# Substitutions in a minibinder against a RelE/ParE family toxin

The starting design is an 88-residue helical minibinder that lays its first two helices against the target, a type II toxin-antitoxin system RelE/ParE family toxin from Leucothrix pacifica. All structures and outcomes here are computed, so any effect on binding is a prediction, not a measurement.

Target sequence: MKTESVVSYTVTLSEDAFEDLREVAHYIESFAPEKAEMFVGDIIDHFENVLGQFPHSGKLYLKQIRKLTYKKHTAFYIVDDEYRSVEILHVIDLAKPLEERGIDLG

Starting design: DLALIRALAASAFRRAVEREGYEPGSPEVYRAVLETVRRYARYAGIDSEALSRRIAEEVVREEIRKSYGGEEAERALRELEEAKRRVQ

Predicted structure:
């Protein structure tokens, strides 16, 4: 029997976060094209599940921006409690040099 | 170049079925998947509604075939054909 527990918050990607994940997918496609969708899908599912149910669980990073890390990727996100939404602003691949990924999110 | 949109659409399918409890061939699932494709189409340079619907349909079919077998999959695929007509 399915539970009627409702996903509380809608999780979306900013254009920047979309591009960050596209770069991950493109990198994987260069040597293992069948694995790209699965890998980014796992990351997406994790962030949607955790942030949809527990939007404030990520550590406070700066001002209202929080962060959550999964499989060496950190989602930087904001929460809008009025609209019950989470927007992921960037997804940073920790395997890349910090200077290149612009830890200048503020 | 469509891997990310397909991954996002597949995630919407799983959320609708596993978390929200909708049937895999239902209008609700197709709508959730299609809305996800539409949302991100502009970031990927996709400006065709027909292409967005085709991507959504392909993702739903793939997820059904991956997760269901035999008669259950065939029933869901038949239901999907009706769902496509009902979703705007």
């Amino acid at each position: 029997m399915k539970t009627e527990s409702v996903v509380s918050y809608t999780v979306t990607l900013s254009e920047d976060a979309f591009e960050d994940l596209r770069e991950v997918a493109h990198y994987i496609e260069s040597f293992a094209p069948e694995k790209a969708e699965m890998f980014v899908g796992d990351i997406i599912d994790h962030f949607e599940n955790v942030l949809g149910q527990f939007p404030h669980s990520g550590k406070l990073y700066l001002k209202q921006i929080r962060k959550l890390t999964y499989k060496k990727h950190t989602a930087f996100y904001i929460v809008d409690d009025e609209y019950r939404s989470v927007e992921i602003l960037h997804v940073i691949d920790l395997a890349k040099p910090l200077e290149e990924r612009g830890i200048d999110l503020g | 170049d469509l891997a990310l949109i397909r991954a996002l659409a597949a995630s919407a399918f799983r959320r609708a079925v596993e978390r929200e409890g909708y049937e895999p061939g239902s209008p609700e699932v197709y709508r959730a998947v299609l809305e996800t494709v539409r949302r991100y189409a502009r970031y990927a340079g996709i400006d065709s509604e027909a292409l967005s619907r085709r991507i959504a349909e392909e993702v739903v079919r793939e997820e059904i075939r991956k997760s269901y077998g035999g008669e259950e999959a065939e029933r869901a695929l038949r239901e999907l054909e009706e769902a496509k007509r009902r979703v705007q």

The binder's Leu4, Leu8, Tyr40, Tyr43 and Ala44 gather around the target's Phe18. Along the binder's first helix, Arg6, Arg14 and Arg15 form salt bridges with the target's Glu37, Asp45 and Glu48, respectively. Each variant is made from and compared with the parent, the best design so far. Residues belong to the binder unless assigned to the target.

## 1. Asp1Phe + Leu4Gln + Ala44Gln

This variant is inferior by the score and cannot be placed confidently on the target. In the parent, Asp1 hydrogen-bonds to target His26, while Leu4 and Ala44 touch target Phe18. Two polar amides may suit that aromatic surface poorly, though no substitution is isolated.

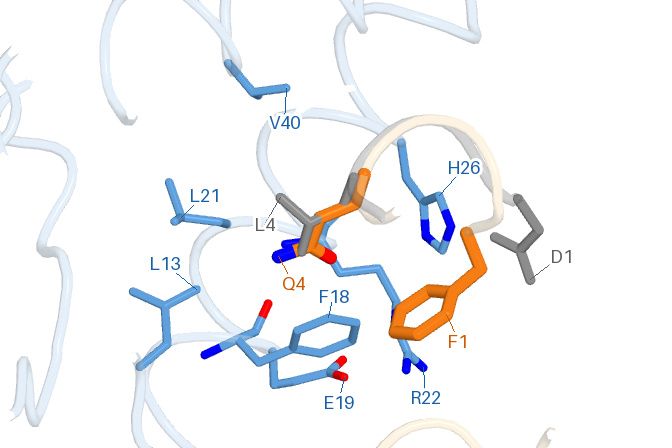
Asp1Phe and Leu4Gln overlaid on the parent's pose near target Phe18, Arg22 and His26, with old side chains gray, new ones orange and target residues blue. These views use one predicted model apiece and draw its polar contacts as dashes; only those that persist from model to model count as bonds in the text.

## 2. Leu4Ala + Arg6Tyr + Ala7Tyr

The combination is inferior by the score, with no reliable placement. It shortens Leu4, removes the charge paired with target Glu37 and puts a large ring where Ala7 meets target Val40. Any of these could contribute.

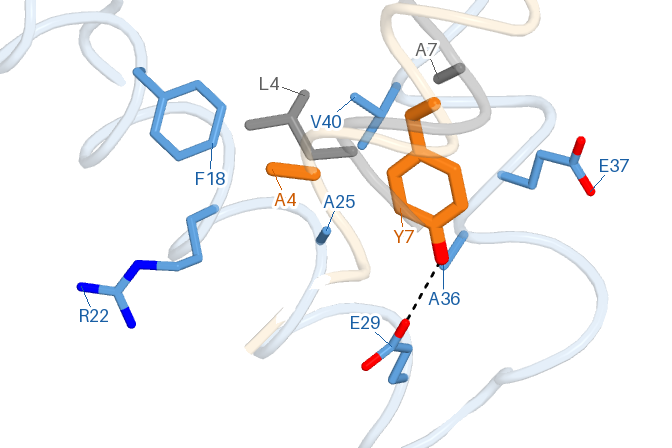
Ala7Tyr and Leu4Ala near target Phe18, Glu37 and Val40.

## 3. Leu4Gln + Arg14Met + Arg39Asn

By the score, this variant is inferior, and its binding mode is uncertain. The replaced side chains contacted target Phe18, Asp45 and Thr12, respectively. Hydrophobic packing and a salt bridge are put at risk together, so their effects cannot be separated.

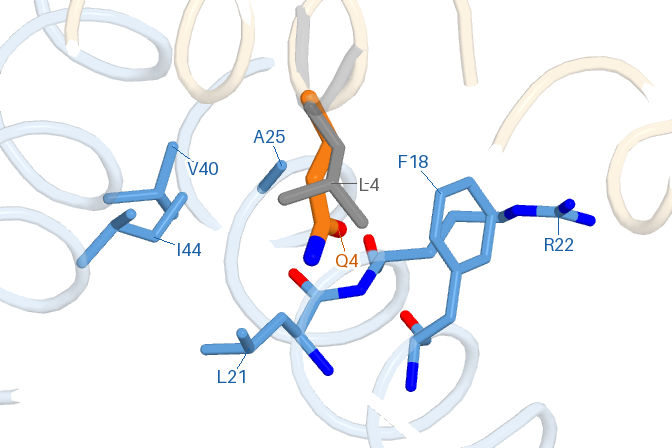
Leu4Gln overlaid on the parent's pose near target Phe18, Leu21 and Arg22.

## 4. Ala44Met

Ala44Met is far superior by the score and becomes the parent. Both residues contact target Phe18 from the second helix, but the long, flexible methionine probably covers the ring more fully. Tyr43 also gains a hydrogen bond to the backbone of target Leu13, while Asp1 loses its bond to target His26.

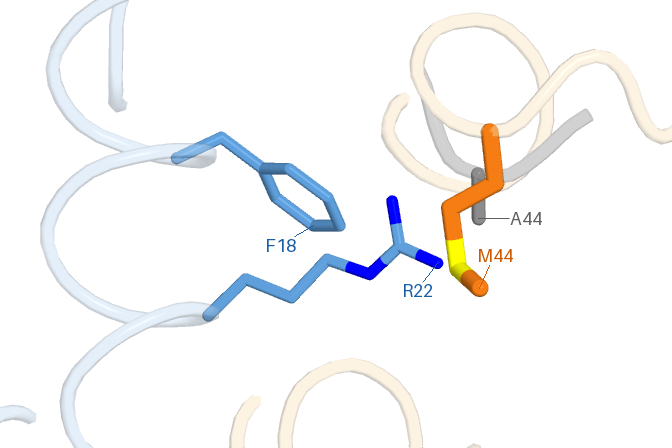
Ala44Met beside target Phe18 and Arg22.

## 5. Arg15Tyr

The score rates Arg15Tyr far inferior. Arginine forms a salt bridge with target Glu48, which neutral tyrosine cannot replace, and no dependable pose emerges. This acidic site appears to favor a positive partner.

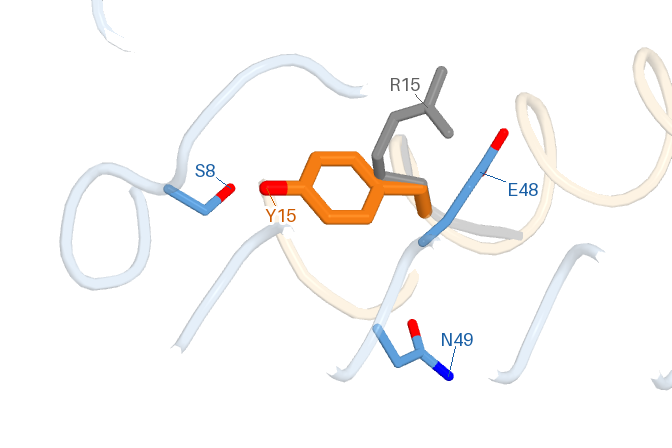
Arg15Tyr overlaid on the parent's pose near target Glu48 and Asn49.

## 6. Arg6Leu + Ala7Gly + Met44Ile

Together these are far inferior by the score, and the complex is no longer modelled with confidence. Leucine cannot pair with target Glu37, glycine tends to loosen a helix, and branched isoleucine may fit target Phe18 less well than methionine. Their separate shares are unknown.

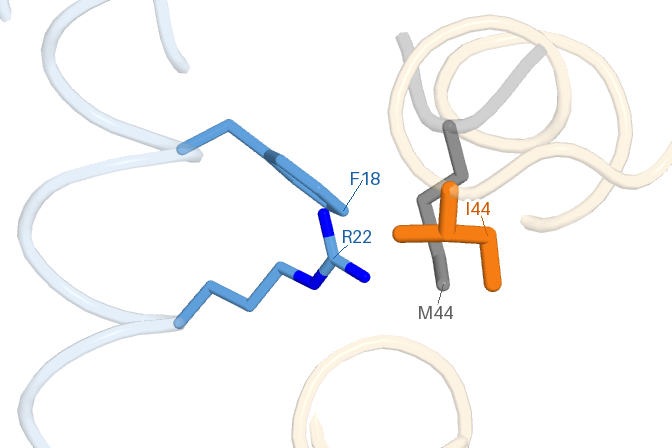
Met44Ile overlaid on the parent's pose near target Phe18 and Arg22.

## 7. Leu4Glu

Leu4Glu proves far inferior by the score and leaves the placement unresolved. The parent's leucine nestles among target Phe18, Leu21, Arg22 and Val40. Burying a carboxylate in this largely nonpolar pocket is probably costly, even with an arginine nearby.

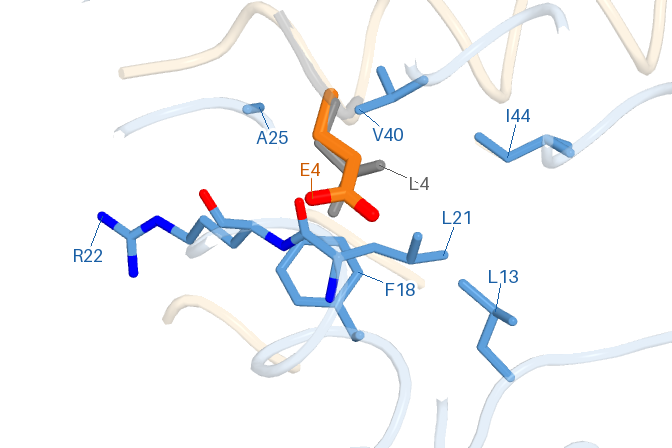
Leu4Glu overlaid on the parent's pose among target Phe18, Leu21, Arg22 and Val40.

## 8. Arg6Leu

On its own, Arg6Leu is far inferior by the score. Leucine cannot keep the salt bridge to target Glu37, and no trustworthy pose remains. This substitution could therefore account for the result of variant 6 without help from the other two.

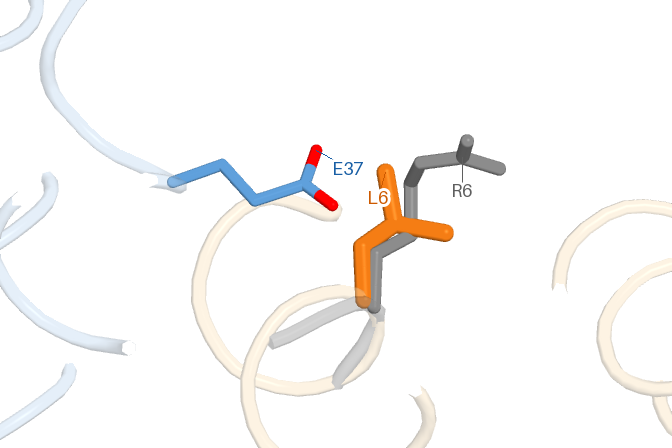
Arg6Leu overlaid on the parent's pose beside target Glu37.

## 9. Arg14His

With Arg14His, the design is far inferior by the score. The salt bridge to target Asp45 disappears, and histidine makes no lasting contact. Shorter and mostly uncharged, it likely offers neither the reach nor the attraction of arginine.

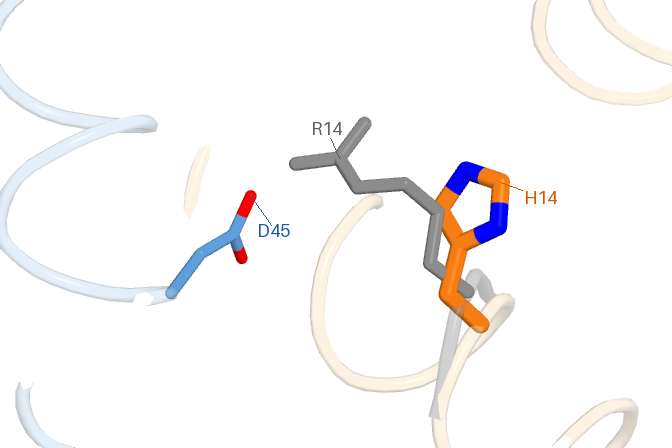
Arg14His beside target Asp45.

## 10. Arg39Asp

Arg39Asp is superior by the score and is carried forward. On the second helix, arginine rests against target Thr12, whereas aspartate has no persistent partner. Elsewhere, Arg19 gains a hydrogen bond to target Asn49. The benefit may be indirect, since the contacts at position 39 do not explain it.

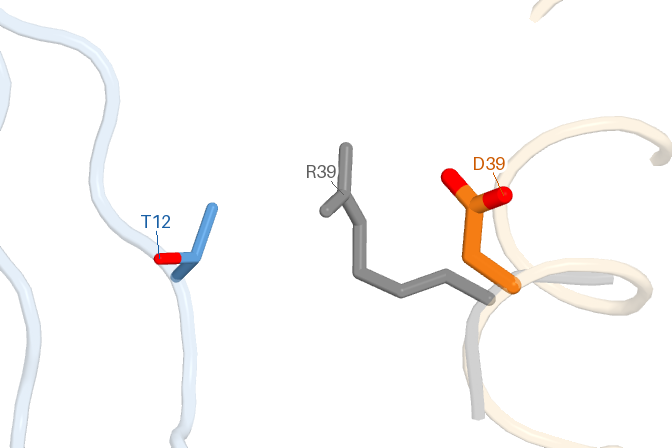
Arg39Asp near target Thr12.

## 11. Ala3Val + Arg15Lys + Asp39Glu

This set is superior by the score and becomes the parent. Ala3 touched only target Glu37, while Val3 also reaches target Ala25, Glu29 and Ala36. Lys15 keeps the salt bridge to target Glu48 and adds packing against it, and Glu39 grazes target Thr12.

Tyr43 gains a hydrogen bond to the backbone of target Glu15. Meanwhile, Arg6 and Ala7 lose packing against target Glu37 and Val40, respectively, and Ser11 loses its bond to target Glu48. Valine's wider coverage is a plausible contributor, but the gain belongs to the set.

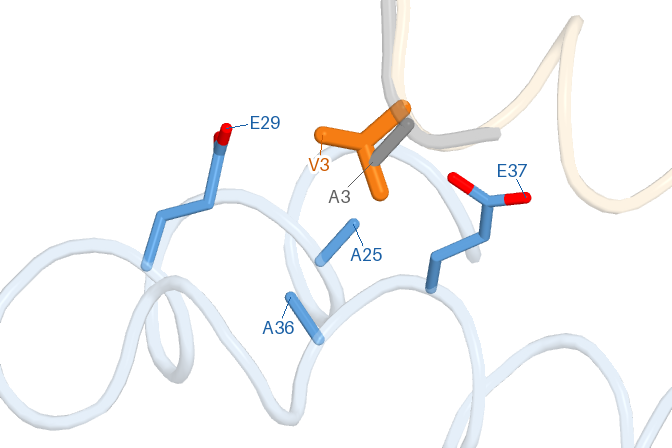
Ala3Val among target Ala25, Glu29, Ala36 and Glu37.

## 12. Leu4Phe

By the score, Leu4Phe is far inferior. The ring keeps leucine's contacts with target Phe18, Leu21 and Arg22 and adds target Leu13, Val40 and Ile44, but Tyr43 loses its bond to the backbone of target Glu15. The extra contacts may reflect crowding in a pocket better sized for leucine.

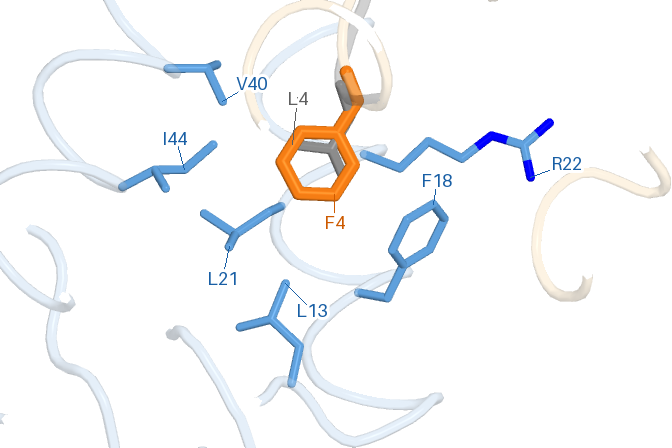
Leu4Phe among target Leu13, Phe18, Leu21, Arg22, Val40 and Ile44.

## 13. Ala7Met + Arg19Thr + Glu62Ser

The three substitutions are far inferior by the score and give no credible pose. Methionine may be too large where Ala7 skims target Val40 and Gly41, and threonine may fall short of Arg19's partner, target Asn49. Removing Glu62's negative charge from near target Glu37 does not rescue the set.

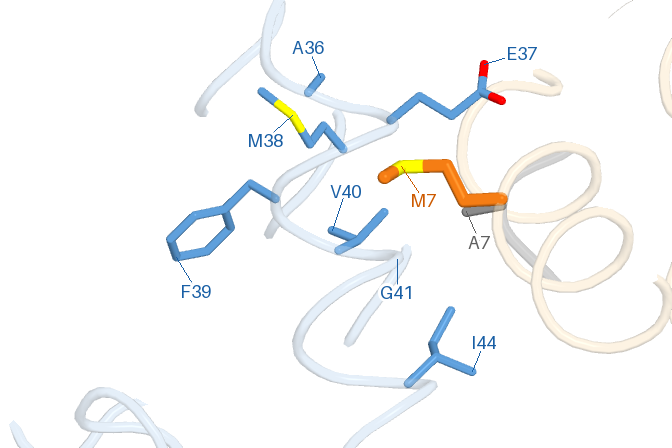
Ala7Met overlaid on the parent's pose near target Glu37, Val40, Gly41 and Ile44.

## 14. Ser11Gln + Arg19Lys + Met44Phe

This variant comes out far inferior by the score, with its placement in doubt. The parent's Ser11 and Arg19 hydrogen-bond to target Asp45 and Asn49, and Met44 lies against target Phe18. Added bulk at 11 or 44, or altered bonding geometry at 19, could be responsible.

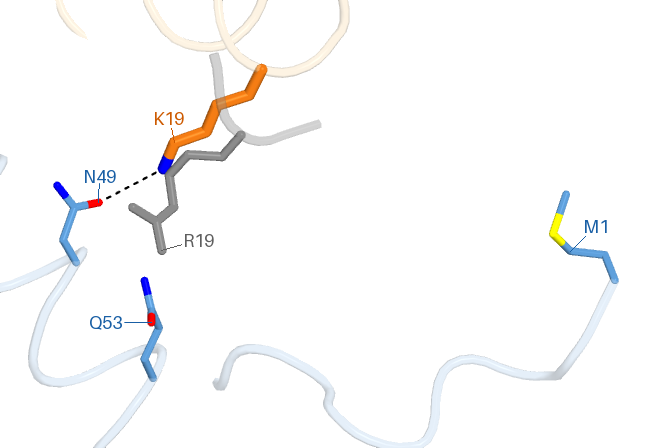
Arg19Lys near target Met1, Asn49 and Gln53.

## 15. Val3Ser

Val3Ser yields a design far inferior by the score. Serine hydrogen-bonds to target Glu29 and still touches target Ala36 and Glu37, but gives up packing with target Ala25 and Glu29. Ala7 regains contact with target Val40, and Arg19 bonds to target Ser8. These gains apparently fail to replace valine's nonpolar coverage.

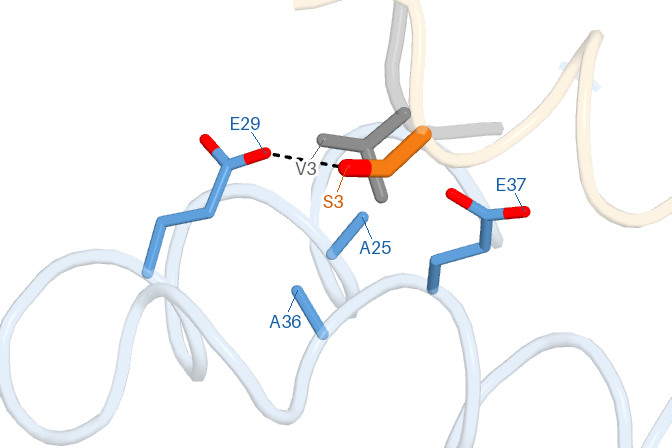
Val3Ser among target Ala25, Glu29, Ala36 and Glu37.

## 16. Arg14Met

The score finds Arg14Met far inferior. Methionine is long but neutral, and the salt bridge to target Asp45 gives way to no stable contact. Taken with the histidine result, this suggests that the position needs positive charge and that length alone is insufficient.

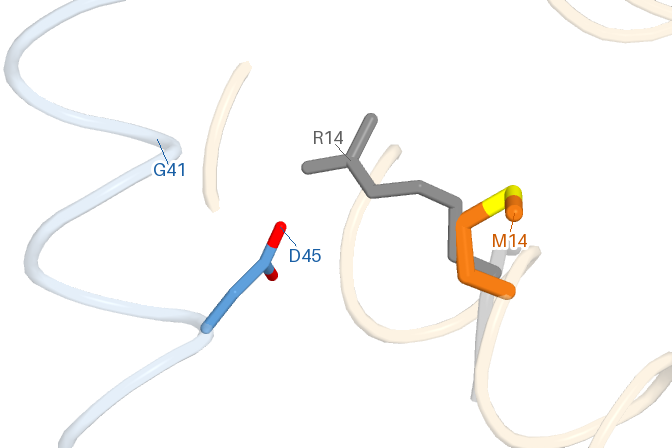
Arg14Met near target Gly41 and Asp45.

## 17. Arg6Gly + Ala7Asn + Ser11Lys

This combination is far inferior by the score and has no well-defined pose. Glycine removes the salt bridge to target Glu37, asparagine enlarges a closely approaching alanine, and lysine replaces the serine bonded to target Asp45. Given variant 8, losing Arg6 may be explanation enough.

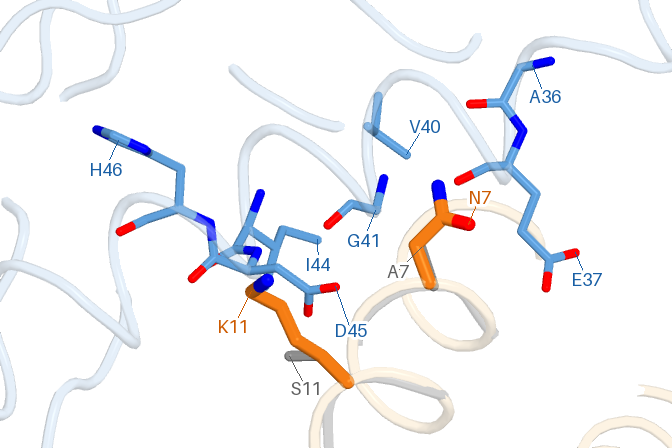
Ala7Asn and Ser11Lys overlaid on the parent's pose near target Val40, Gly41, Ile44 and Asp45.

## 18. Glu39Arg

Glu39Arg is about level with the parent by the score, so glutamate stays. Arginine restores fuller contact with target Thr12, while Tyr43 loses its bond to the backbone of target Glu15. Either charge is tolerated here, which argues against a simple electrostatic reading of variant 10.

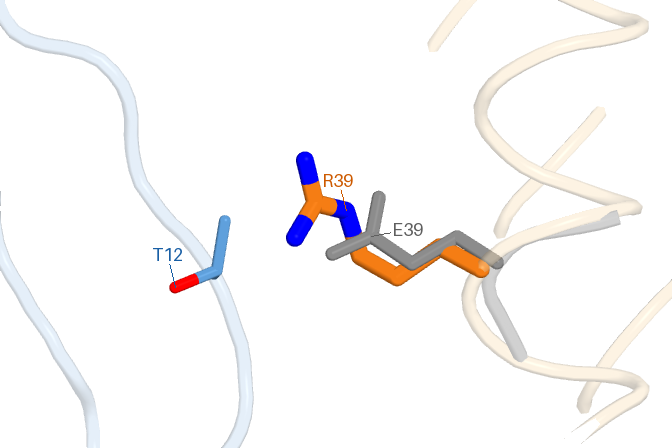
Glu39Arg beside target Thr12.

## 19. Tyr43Ile

Tyr43Ile is far inferior by the score and cannot be positioned reliably. Tyrosine lies against target Ser14, Glu15 and Phe18 and hydrogen-bonds to the backbone of target Leu13 and Glu15. Isoleucine lacks both the broad ring and the hydroxyl, and either loss may matter.

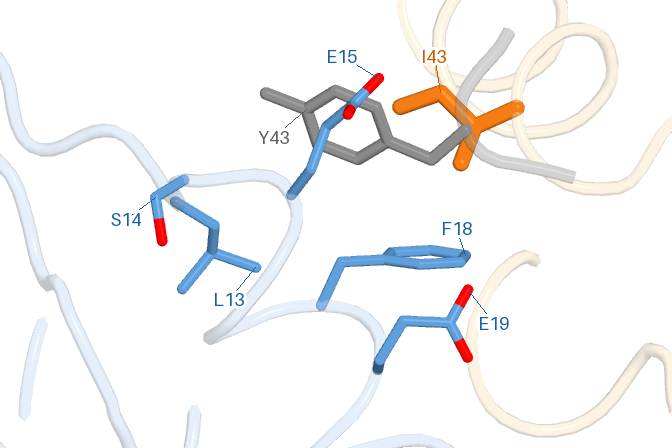
Tyr43Ile near target Leu13, Ser14, Glu15 and Phe18.

## The final design and what the target favors

The best design is variant 11, which differs from the start by Ala3Val + Arg15Lys + Arg39Glu + Ala44Met. It is far superior to the start by the score, and its interface is predicted with confidence.

Final design: DLVLIRALAASAFRKAVEREGYEPGSPEVYRAVLETVREYARYMGIDSEALSRRIAEEVVREEIRKSYGGEEAERALRELEEAKRRVQ

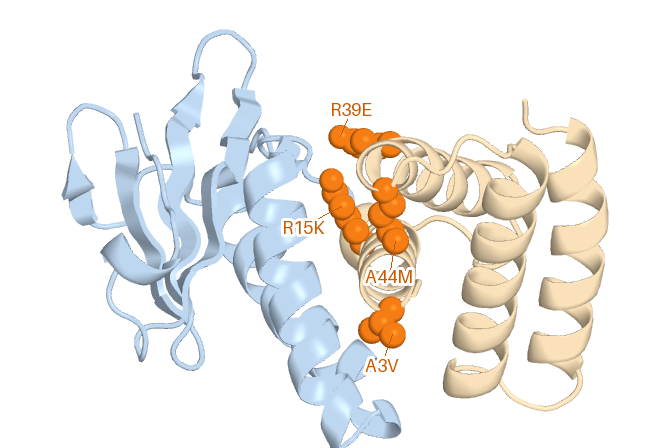
The whole final complex, with the target pale blue, the binder pale orange and side chains that differ from the start as orange spheres.

The predictions favor well-fitted hydrophobic packing around target Phe18, with leucine at binder position 4, tyrosine at 43 and methionine at 44. Ile5, Leu8 and Tyr40 complete this patch, though none was varied. Nearby, valine is preferred to serine at position 3.

They also favor long, positive side chains facing the target's acidic residues: arginine at 6 for target Glu37, arginine at 14 for target Asp45, and lysine or arginine at 15 for target Glu48. Position 39 is comparatively permissive. Ala7, Ser11 and Arg19 were changed only in combinations, so the case for keeping them is weaker.

The changes to avoid, according to these predictions, are neutral replacements at the three salt bridges, an acid or a bulky ring at position 4, and giving up the tyrosine at 43.